The target is the flagellar protein FliJ from Aneurinibacillus.

Target sequence: MSFVYSFQKILDMKEKEKEQAEINYSKSIQVLHREQQRLAHLEQNKQNMEQRLLQRKKNVSLAELKTNYEYIDHLQRLIVQAGESKERAEKDVEAKQFILSERAMDQKIWEKLKENSFEKYMKRVRQIEQKELDEIAVVRYYRQRVNPR

Starting antibody Fv, with heavy (HC) and light (LC) chains each numbered sequentially: VH: DVQLQESGPSLVKPSQTLSLTCSVTGDSVTSDEWSWIRKFPGNRLEYMGYVSSDGSAYYNPSLKSRISITRDTSKNQYYLDLNSVTTEDTATYYCANQDLEYWGQGTLVTVSA VL: DIVLTQSPATLSVTPGNSVSLSCRASQSVITNLHWYQQKSHESPRLLIKYAYSLESGIPSRFRGRGRGTRFRLSINSVETEDFGMYFCQQGLVPPVTFGGGTKLEIK

Predicted structure:
Amino acid sequence: MSFVYSFQKILDMKEKEKEQAEINYSKSIQVLHREQQRLAHLEQNKQNMEQRLLQRKKNVSLAELKTNYEYIDHLQRLIVQAGESKERAEKDVEAKQFILSERAMDQKIWEKLKENSFEKYMKRVRQIEQKELDEIAVVRYYRQRVNPR
Amino acid sequence: DVQLQESGPSLVKPSQTLSLTCSVTGDSVTSDEWSWIRKFPGNRLEYMGYVSSDGSAYYNPSLKSRISITRDTSKNQYYLDLNSVTTEDTATYYCANQDLEYWGQGTLVTVSA
Amino acid sequence: DIVLTQSPATLSVTPGNSVSLSCRASQSVITNLHWYQQKSHESPRLLIKYAYSLESGIPSRFRGRGRGTRFRLSINSVETEDFGMYFCQQGLVPPVTFGGGTKLEIK
């Protein structure tokens, strides 16, 4: 006995669309983690340099102080840029998450429609079986009345 | 076609620095991010770290005090330095791109007195 | 670090039969789980990217499934060229980690 679902092509398409959305979401999360790592690295470098400057303030020439300040200012500009990149990655994650949510809902709807069709098929199969059993019982009843042996 | 080739010594003494070179052909070392991976006897793989397109390096925390990954854009090469090696650093070392699609052939490095 | 646990450690199979290899992650990697084959004296070869995507040039008898923390690699009708080591790898959360591997060998 086989159940053949007439809209199987559409269900298969929805499954593939969900799979692609999952991949895109996974990639967006990976990008976000890399941007977070980059930003954290830059912030640690700036903090380290600021600590070195505080420790050496007594014995630092004006030229050395200027060079250290310029480097810290450069790191701060890089941190701002990295923060902007992280924000863009966060928004991309949100966009991909929304798309994935839509595709997952679509796939669940089509999956449920197939389940409903299967239940209707099984109900019809049971009805056919019951009708056949009732017909057998009627034949036996009349045989007993006509030919009591 | 991207090709990667590891080179360096096959034998290193304990406490020394293990230094390897990966030569990249078919792509610029600045256009991707480049990784080092090692495989221990017993088939355990360990991701060691990578150097990014801007030259910054990121390391597995298990190695961070001993590892350095650098690059030379003029030679189209990147490098692994692993300090203070022990016999437990004996492994086959691979270079690969960031997505681990292209791998070098691997070079066995034995750490032995 | 995300731990990837592969099972079984060794799988003996007669060519022509089908097998399934398992990879479990200690936390969700969504679909950022990749499969590699490594034969003796060769470098790892990428088979499947992002749990499902078969790499160009890889035979269609290889199939990946799974998401979240549980993943499987299936090989339908194993051929003699398929014997070797198989590794899973996650790329979602730094650092990149690999499973301990499954050795596929002739029965």

All structures and binding effects here are computed predictions, not measurements.

## Step 1: HC 33, LC 31 and LC 91

HC E33 forms a salt bridge with target R34, LC T31 hydrogen-bonds to target E22 and S26, and LC G91's backbone bonds to target Q30. Is HC E33→D with LC T31→I and G91→Y worth synthesizing for tighter binding?

Likely yes: predicted binding improves, making this the incumbent. HC D33 keeps the bridge, LC I31 rests against target E22, I23 and S26, and LC Y91 against Q30 and R34. Covering more helix surface may help, though this step cannot apportion credit.

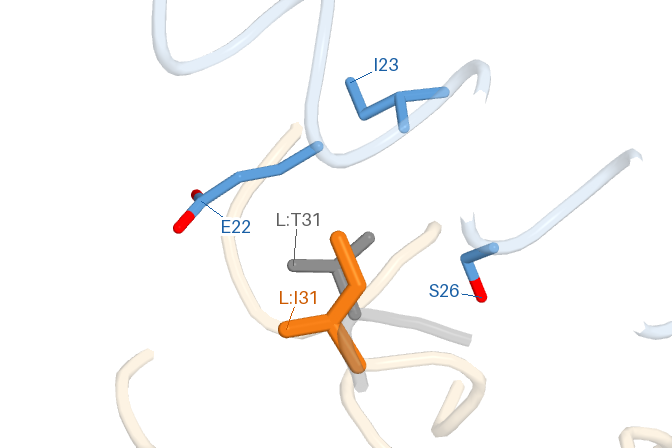
LC T31→I beside target E22, I23 and S26, with the old side chain gray, the new orange and the target blue. Each close-up shows one of several predicted models, with close polar atoms joined by dashes; only those that persist from model to model count as bonds in the text.

## Step 2: LC 31, 50 and 91

LC I31 touches target E22, I23 and S26; LC Y50 touches I23, S26 and K27; LC Y91 touches Q30 and R34. Would LC I31→D, Y50→T and Y91→E bind weaker or stronger?

Much weaker, the prediction says, with no reliable binding arrangement. Replacing three bulky side chains with smaller polar ones probably strips away too much packing.

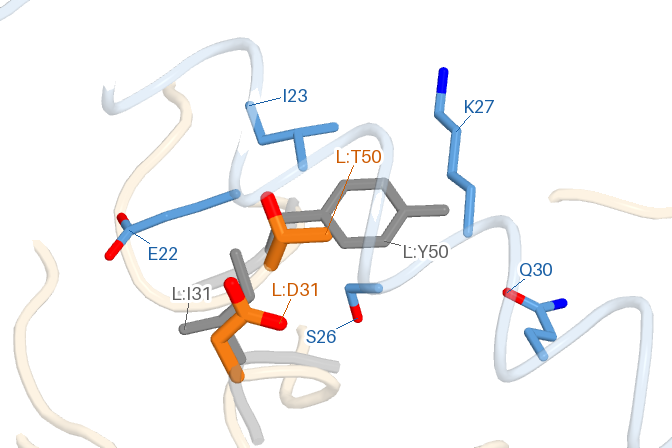
LC I31→D and Y50→T, overlaid on the earlier pose, near target E22, I23, S26, K27 and Q30.

## Step 3: LC 94

LC P94, in CDR-L3, leans on target Q37. Is binding worse or better with P94→L?

Better, as modelled, and the change is kept. LC L94's backbone hydrogen-bonds to target Q37. Elsewhere, HC D99 pairs with target K27 and LC N32 engages S26, while HC D54 and Y58 lose their hold on R38. Removing proline frees a backbone NH and may let the loop settle differently.

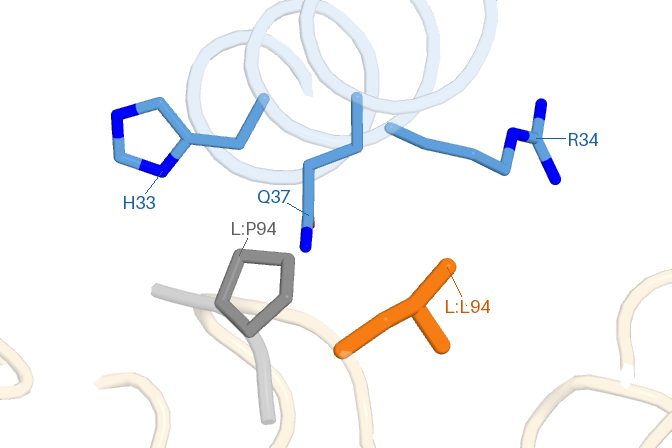
LC P94→L near target H33, R34 and Q37.

## Step 4: LC 31

LC I31, in CDR-L1, sits against target E22, I23 and S26. Is going back with I31→T worth it?

Probably not; binding is predicted to fall sharply. Threonine only grazes those residues, and the salt bridges to target R34 and K27 disappear, though the one to R38 returns. This isolates one of the first changes and suggests that isoleucine's nonpolar bulk suits the patch around target I23.

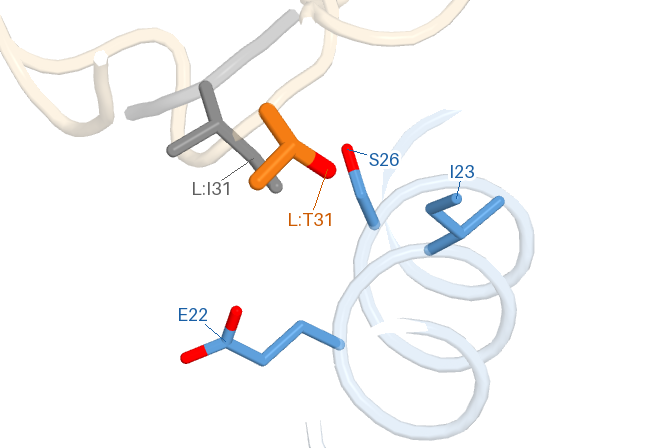
LC I31→T beside target E22, I23 and S26.

## Step 5: HC 33, LC 30 and LC 50

HC D33 pairs with target R34, LC I30 brushes target S26 and I29, and LC Y50 covers target I23, S26 and K27. How does HC D33→Y with LC I30→V and Y50→W compare with the incumbent?

It is predicted to bind far more weakly and finds no dependable placement. Losing a charge partner and enlarging a contact ring are both plausible causes.

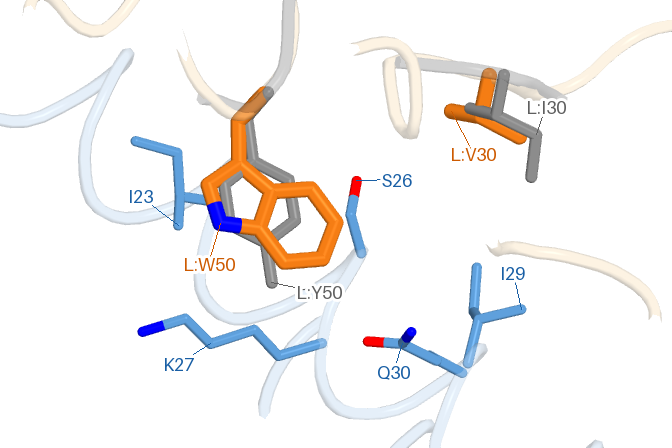
LC Y50→W and I30→V near target I23, S26, K27, I29 and Q30.

## Step 6: LC 94

LC L94 meets target Q37 through a backbone hydrogen bond. Is L94→T worth making?

No, it is expected to bind worse. Threonine both touches and hydrogen-bonds to target Q37, but the HC D99 bridge to target K27 and LC N32's contacts with target S26 vanish. A local gain may not offset losses along the helix.

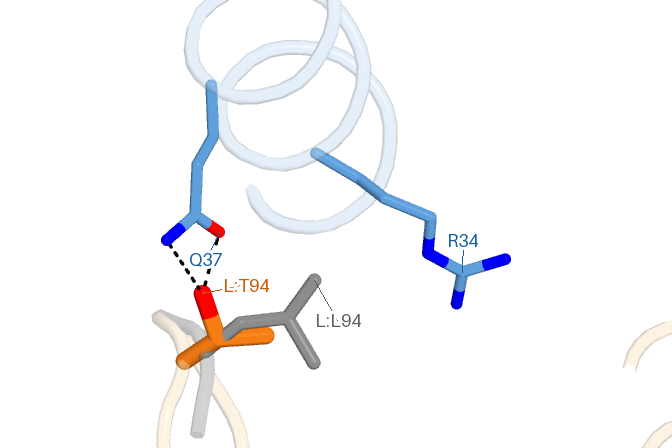
LC L94→T near target R34 and Q37.

## Step 7: LC 94

Would LC L94→M, replacing the same partner of target Q37, bind weaker or stronger?

Weaker, in the model. Methionine preserves the backbone bond, so that bond alone cannot explain leucine's advantage. LC Y52 trades packing on target E22 for a bond to E19's backbone, but the contacts offer no clear explanation.

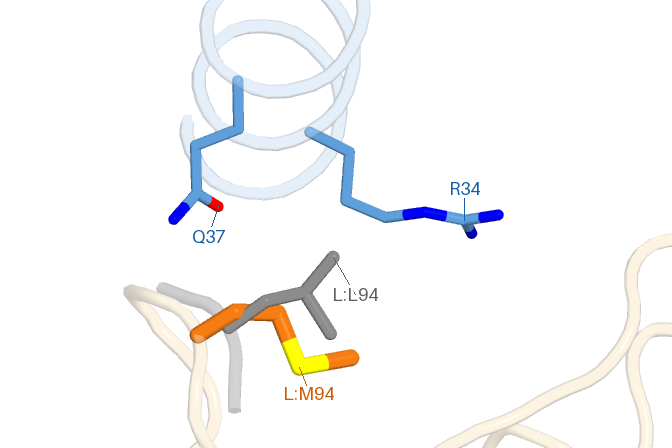
LC L94→M near target R34 and Q37.

## Step 8: HC 33, LC 50 and LC 92

HC D33 bridges to target R34, LC Y50 lies on target I23, S26 and K27, and LC L92 contacts target I29 and H33. Is binding worse or better with HC D33→W, LC Y50→W and LC L92→V?

Far worse, by prediction. LC W50 keeps tyrosine's partners, and HC W33 touches target R34 and R38 but cannot form a salt bridge. The shorter LC V92 retains only a backbone bond to target H33. The bridge to target K27 also goes, and any of these losses could contribute.

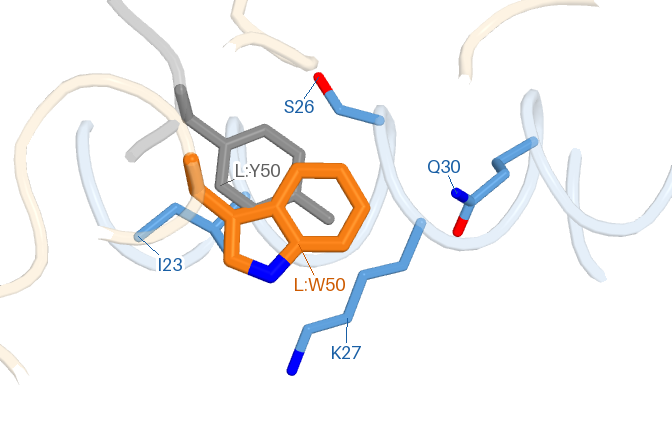
LC Y50→W near target I23, S26, K27 and Q30.

## Step 9: LC 30

LC I30 only skims target S26 and I29. Is I30→W worth a try?

Not for binding; little difference is expected, so the incumbent stays. Tryptophan merely brushes target Y25. This position seems too peripheral for extra bulk to count.

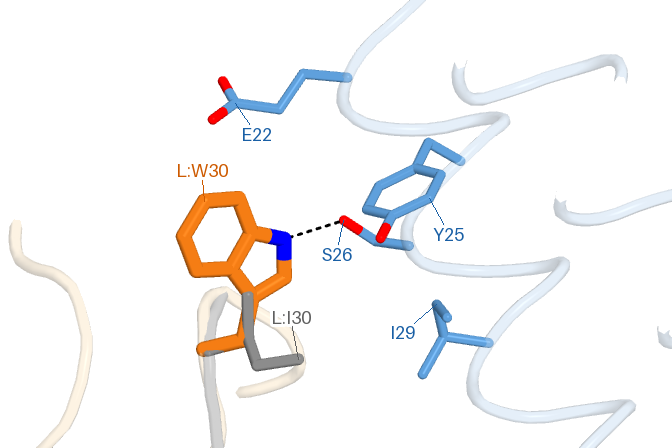
LC I30→W near target E22, Y25, S26 and I29.

## Step 10: LC 91, 93 and 94

In the incumbent, LC Y91 packs against and hydrogen-bonds to target Q30, LC V93 touches target H33, and LC L94 bonds to target Q37. How does the LC Y91→G, V93→E and L94→P variant compare?

Its predicted binding is weaker. LC E93 hydrogen-bonds to target H33 and LC P94 rests on H33 and Q37, but glycine hardly reaches target Q30. Undoing two earlier changes probably costs something, and glutamate's own effect cannot be separated out.

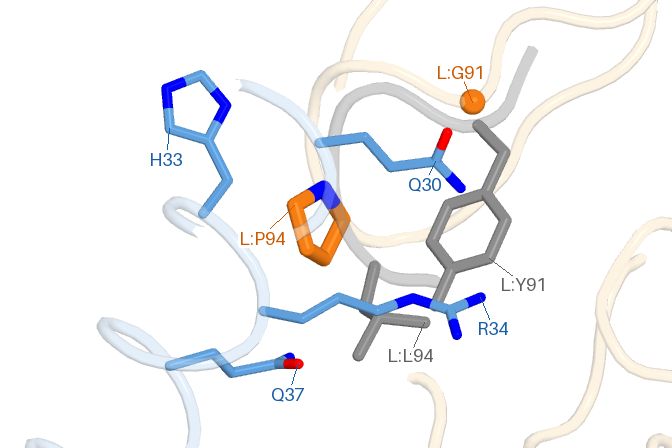
LC L94→P and Y91→G near target Q30, H33, R34 and Q37.

## Step 11: LC 32

LC N32 nestles against target S26 and hydrogen-bonds to its backbone. Is N32→P worth synthesizing?

No, modelled binding is far worse, with no convincing docked structure. Proline cannot donate that hydrogen bond and may also distort the loop.

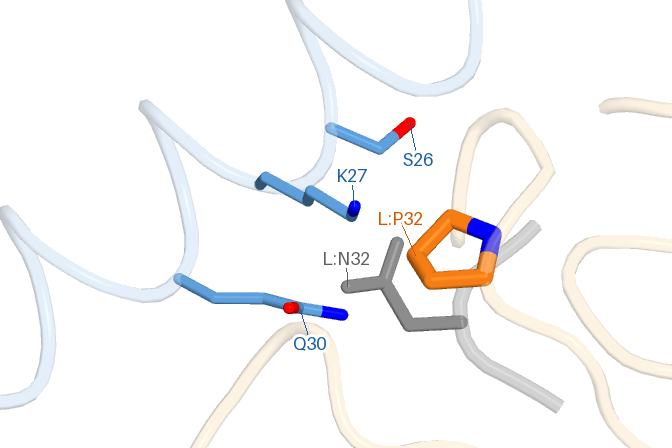
LC N32→P near target S26, K27 and Q30.

## Step 12: LC 32

Would LC N32→F, at that same contact with target S26, bind weaker or stronger?

Much weaker, the model suggests, again without a trustworthy pose. Phenylalanine is bulkier and, like proline, lacks asparagine's amide. Both results point to a need for a compact polar side chain.

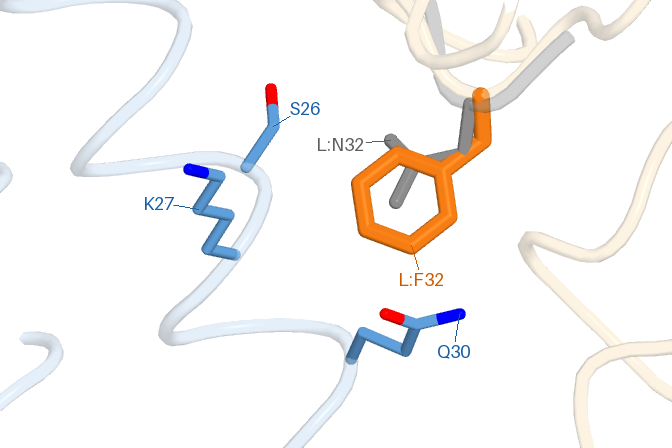
LC N32→F near target S26, K27 and Q30.

## Step 13: LC 94

LC L94 bonds to target Q37 through its backbone. Is binding worse or better with L94→Q?

Worse, as computed. Glutamine touches target Q37 without that bond, and LC Y91 loses its hydrogen bond to target Q30. Leucine's particular shape may seat the loop best, though that is only an inference.

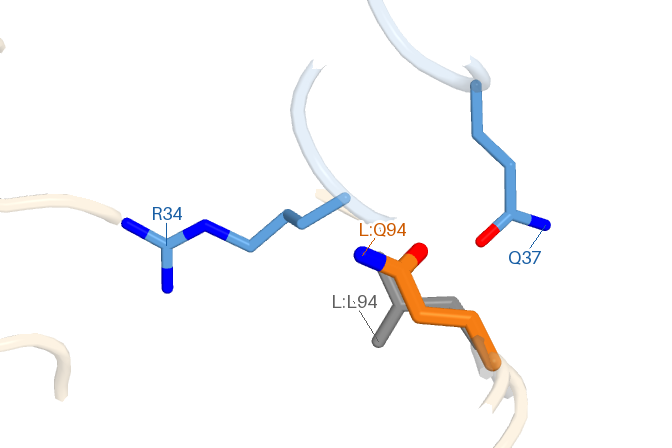
LC L94→Q near target R34 and Q37.

## Step 14: LC 52

LC Y52, in CDR-L2, lies against target E19 and E22 and hydrogen-bonds to the latter. Is Y52→F worth it?

Not for affinity, which is predicted to stay about level, so tyrosine remains. Phenylalanine gives up target E22 and packs against E19 and I23. The hydroxyl appears dispensable, perhaps because the ring finds other packing.

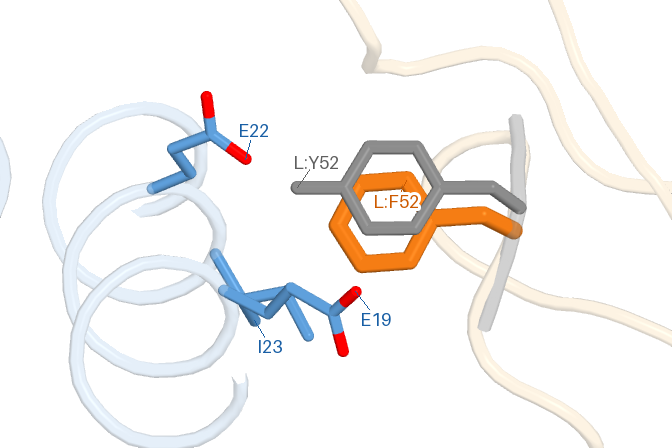
LC Y52→F near target E19, E22 and I23.

## Step 15: LC 50

LC Y50 spans target I23, S26 and K27. How does Y50→H compare with the incumbent?

It binds far more weakly in the prediction. Histidine reaches only target I23, and both the K27 salt bridge and LC Y91's original hydrogen bond to target Q30 are lost. The smaller, more polar ring probably cannot cover this stretch of helix.

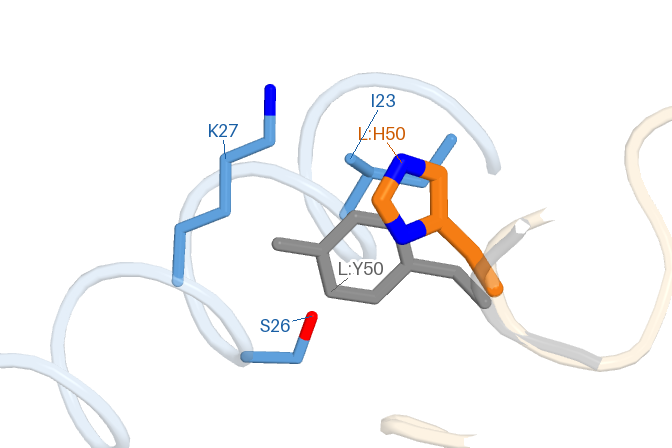
LC Y50→H near target I23, S26 and K27.

## Step 16: HC 50, LC 50 and LC 53

HC Y50 grazes target R34, LC Y50 covers target I23, S26 and K27, and LC S53 lightly touches target I23. Is HC Y50→Q with LC Y50→V and S53→M worth making?

No, predicted binding is far worse, and the antibody docks differently. LC V50 now meets target Y25 and L100, LC M53 meets target K18, E22, L100 and A104, and HC Q50 skims target Q37. Losing the LC ring may unseat the antibody, although three changes blur the cause.

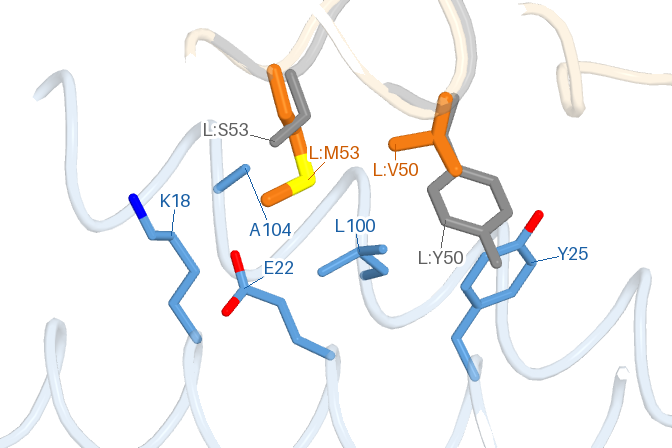
LC Y50→V and S53→M near target K18, E22, Y25, L100 and A104, with the old binder overlaid on the new pose.

## What FliJ wants from a binder

The best design comes from step 3 and carries HC E33→D with LC T31→I, G91→Y and P94→L. It is predicted to bind far better than the start, with moderate confidence in the modelled interface.

Final sequence: VH: DVQLQESGPSLVKPSQTLSLTCSVTGDSVTSDDWSWIRKFPGNRLEYMGYVSSDGSAYYNPSLKSRISITRDTSKNQYYLDLNSVTTEDTATYYCANQDLEYWGQGTLVTVSA VL: DIVLTQSPATLSVTPGNSVSLSCRASQSVIINLHWYQQKSHESPRLLIKYAYSLESGIPSRFRGRGRGTRFRLSINSVETEDFGMYFCQQYLVLPVTFGGGTKLEIK

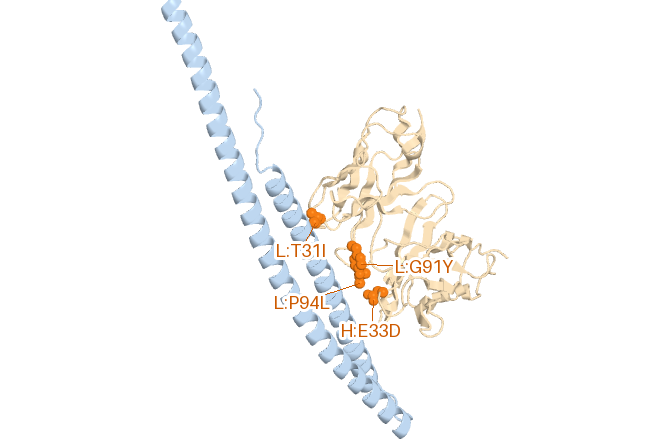
The final complex, with the target pale blue, the binder pale orange and side chains differing from the start as orange spheres.

The predictions favor a light chain laid along the helical face from target E19 to Q37. They call for nonpolar isoleucine at LC 31 and tyrosine at LC 50 around target I23 and S26, asparagine at LC 32 to bond to S26's backbone, and leucine at LC 94 beside target Q37.

The modelled interface also uses LC Y91 on target Q30, LC L92 and V93 around target H33, and three salt bridges: HC D33 to target R34, HC D99 to target K27, and LC R67 to target E22. None of these binder residues is changed alone, so their individual value is less certain.

There is predicted room for tryptophan at LC 30 and phenylalanine at LC 52. The predictions advise against smaller polar residues at LC 31 or 50, proline or a large ring at LC 32, and adding a local contact at the expense of those farther along the helix.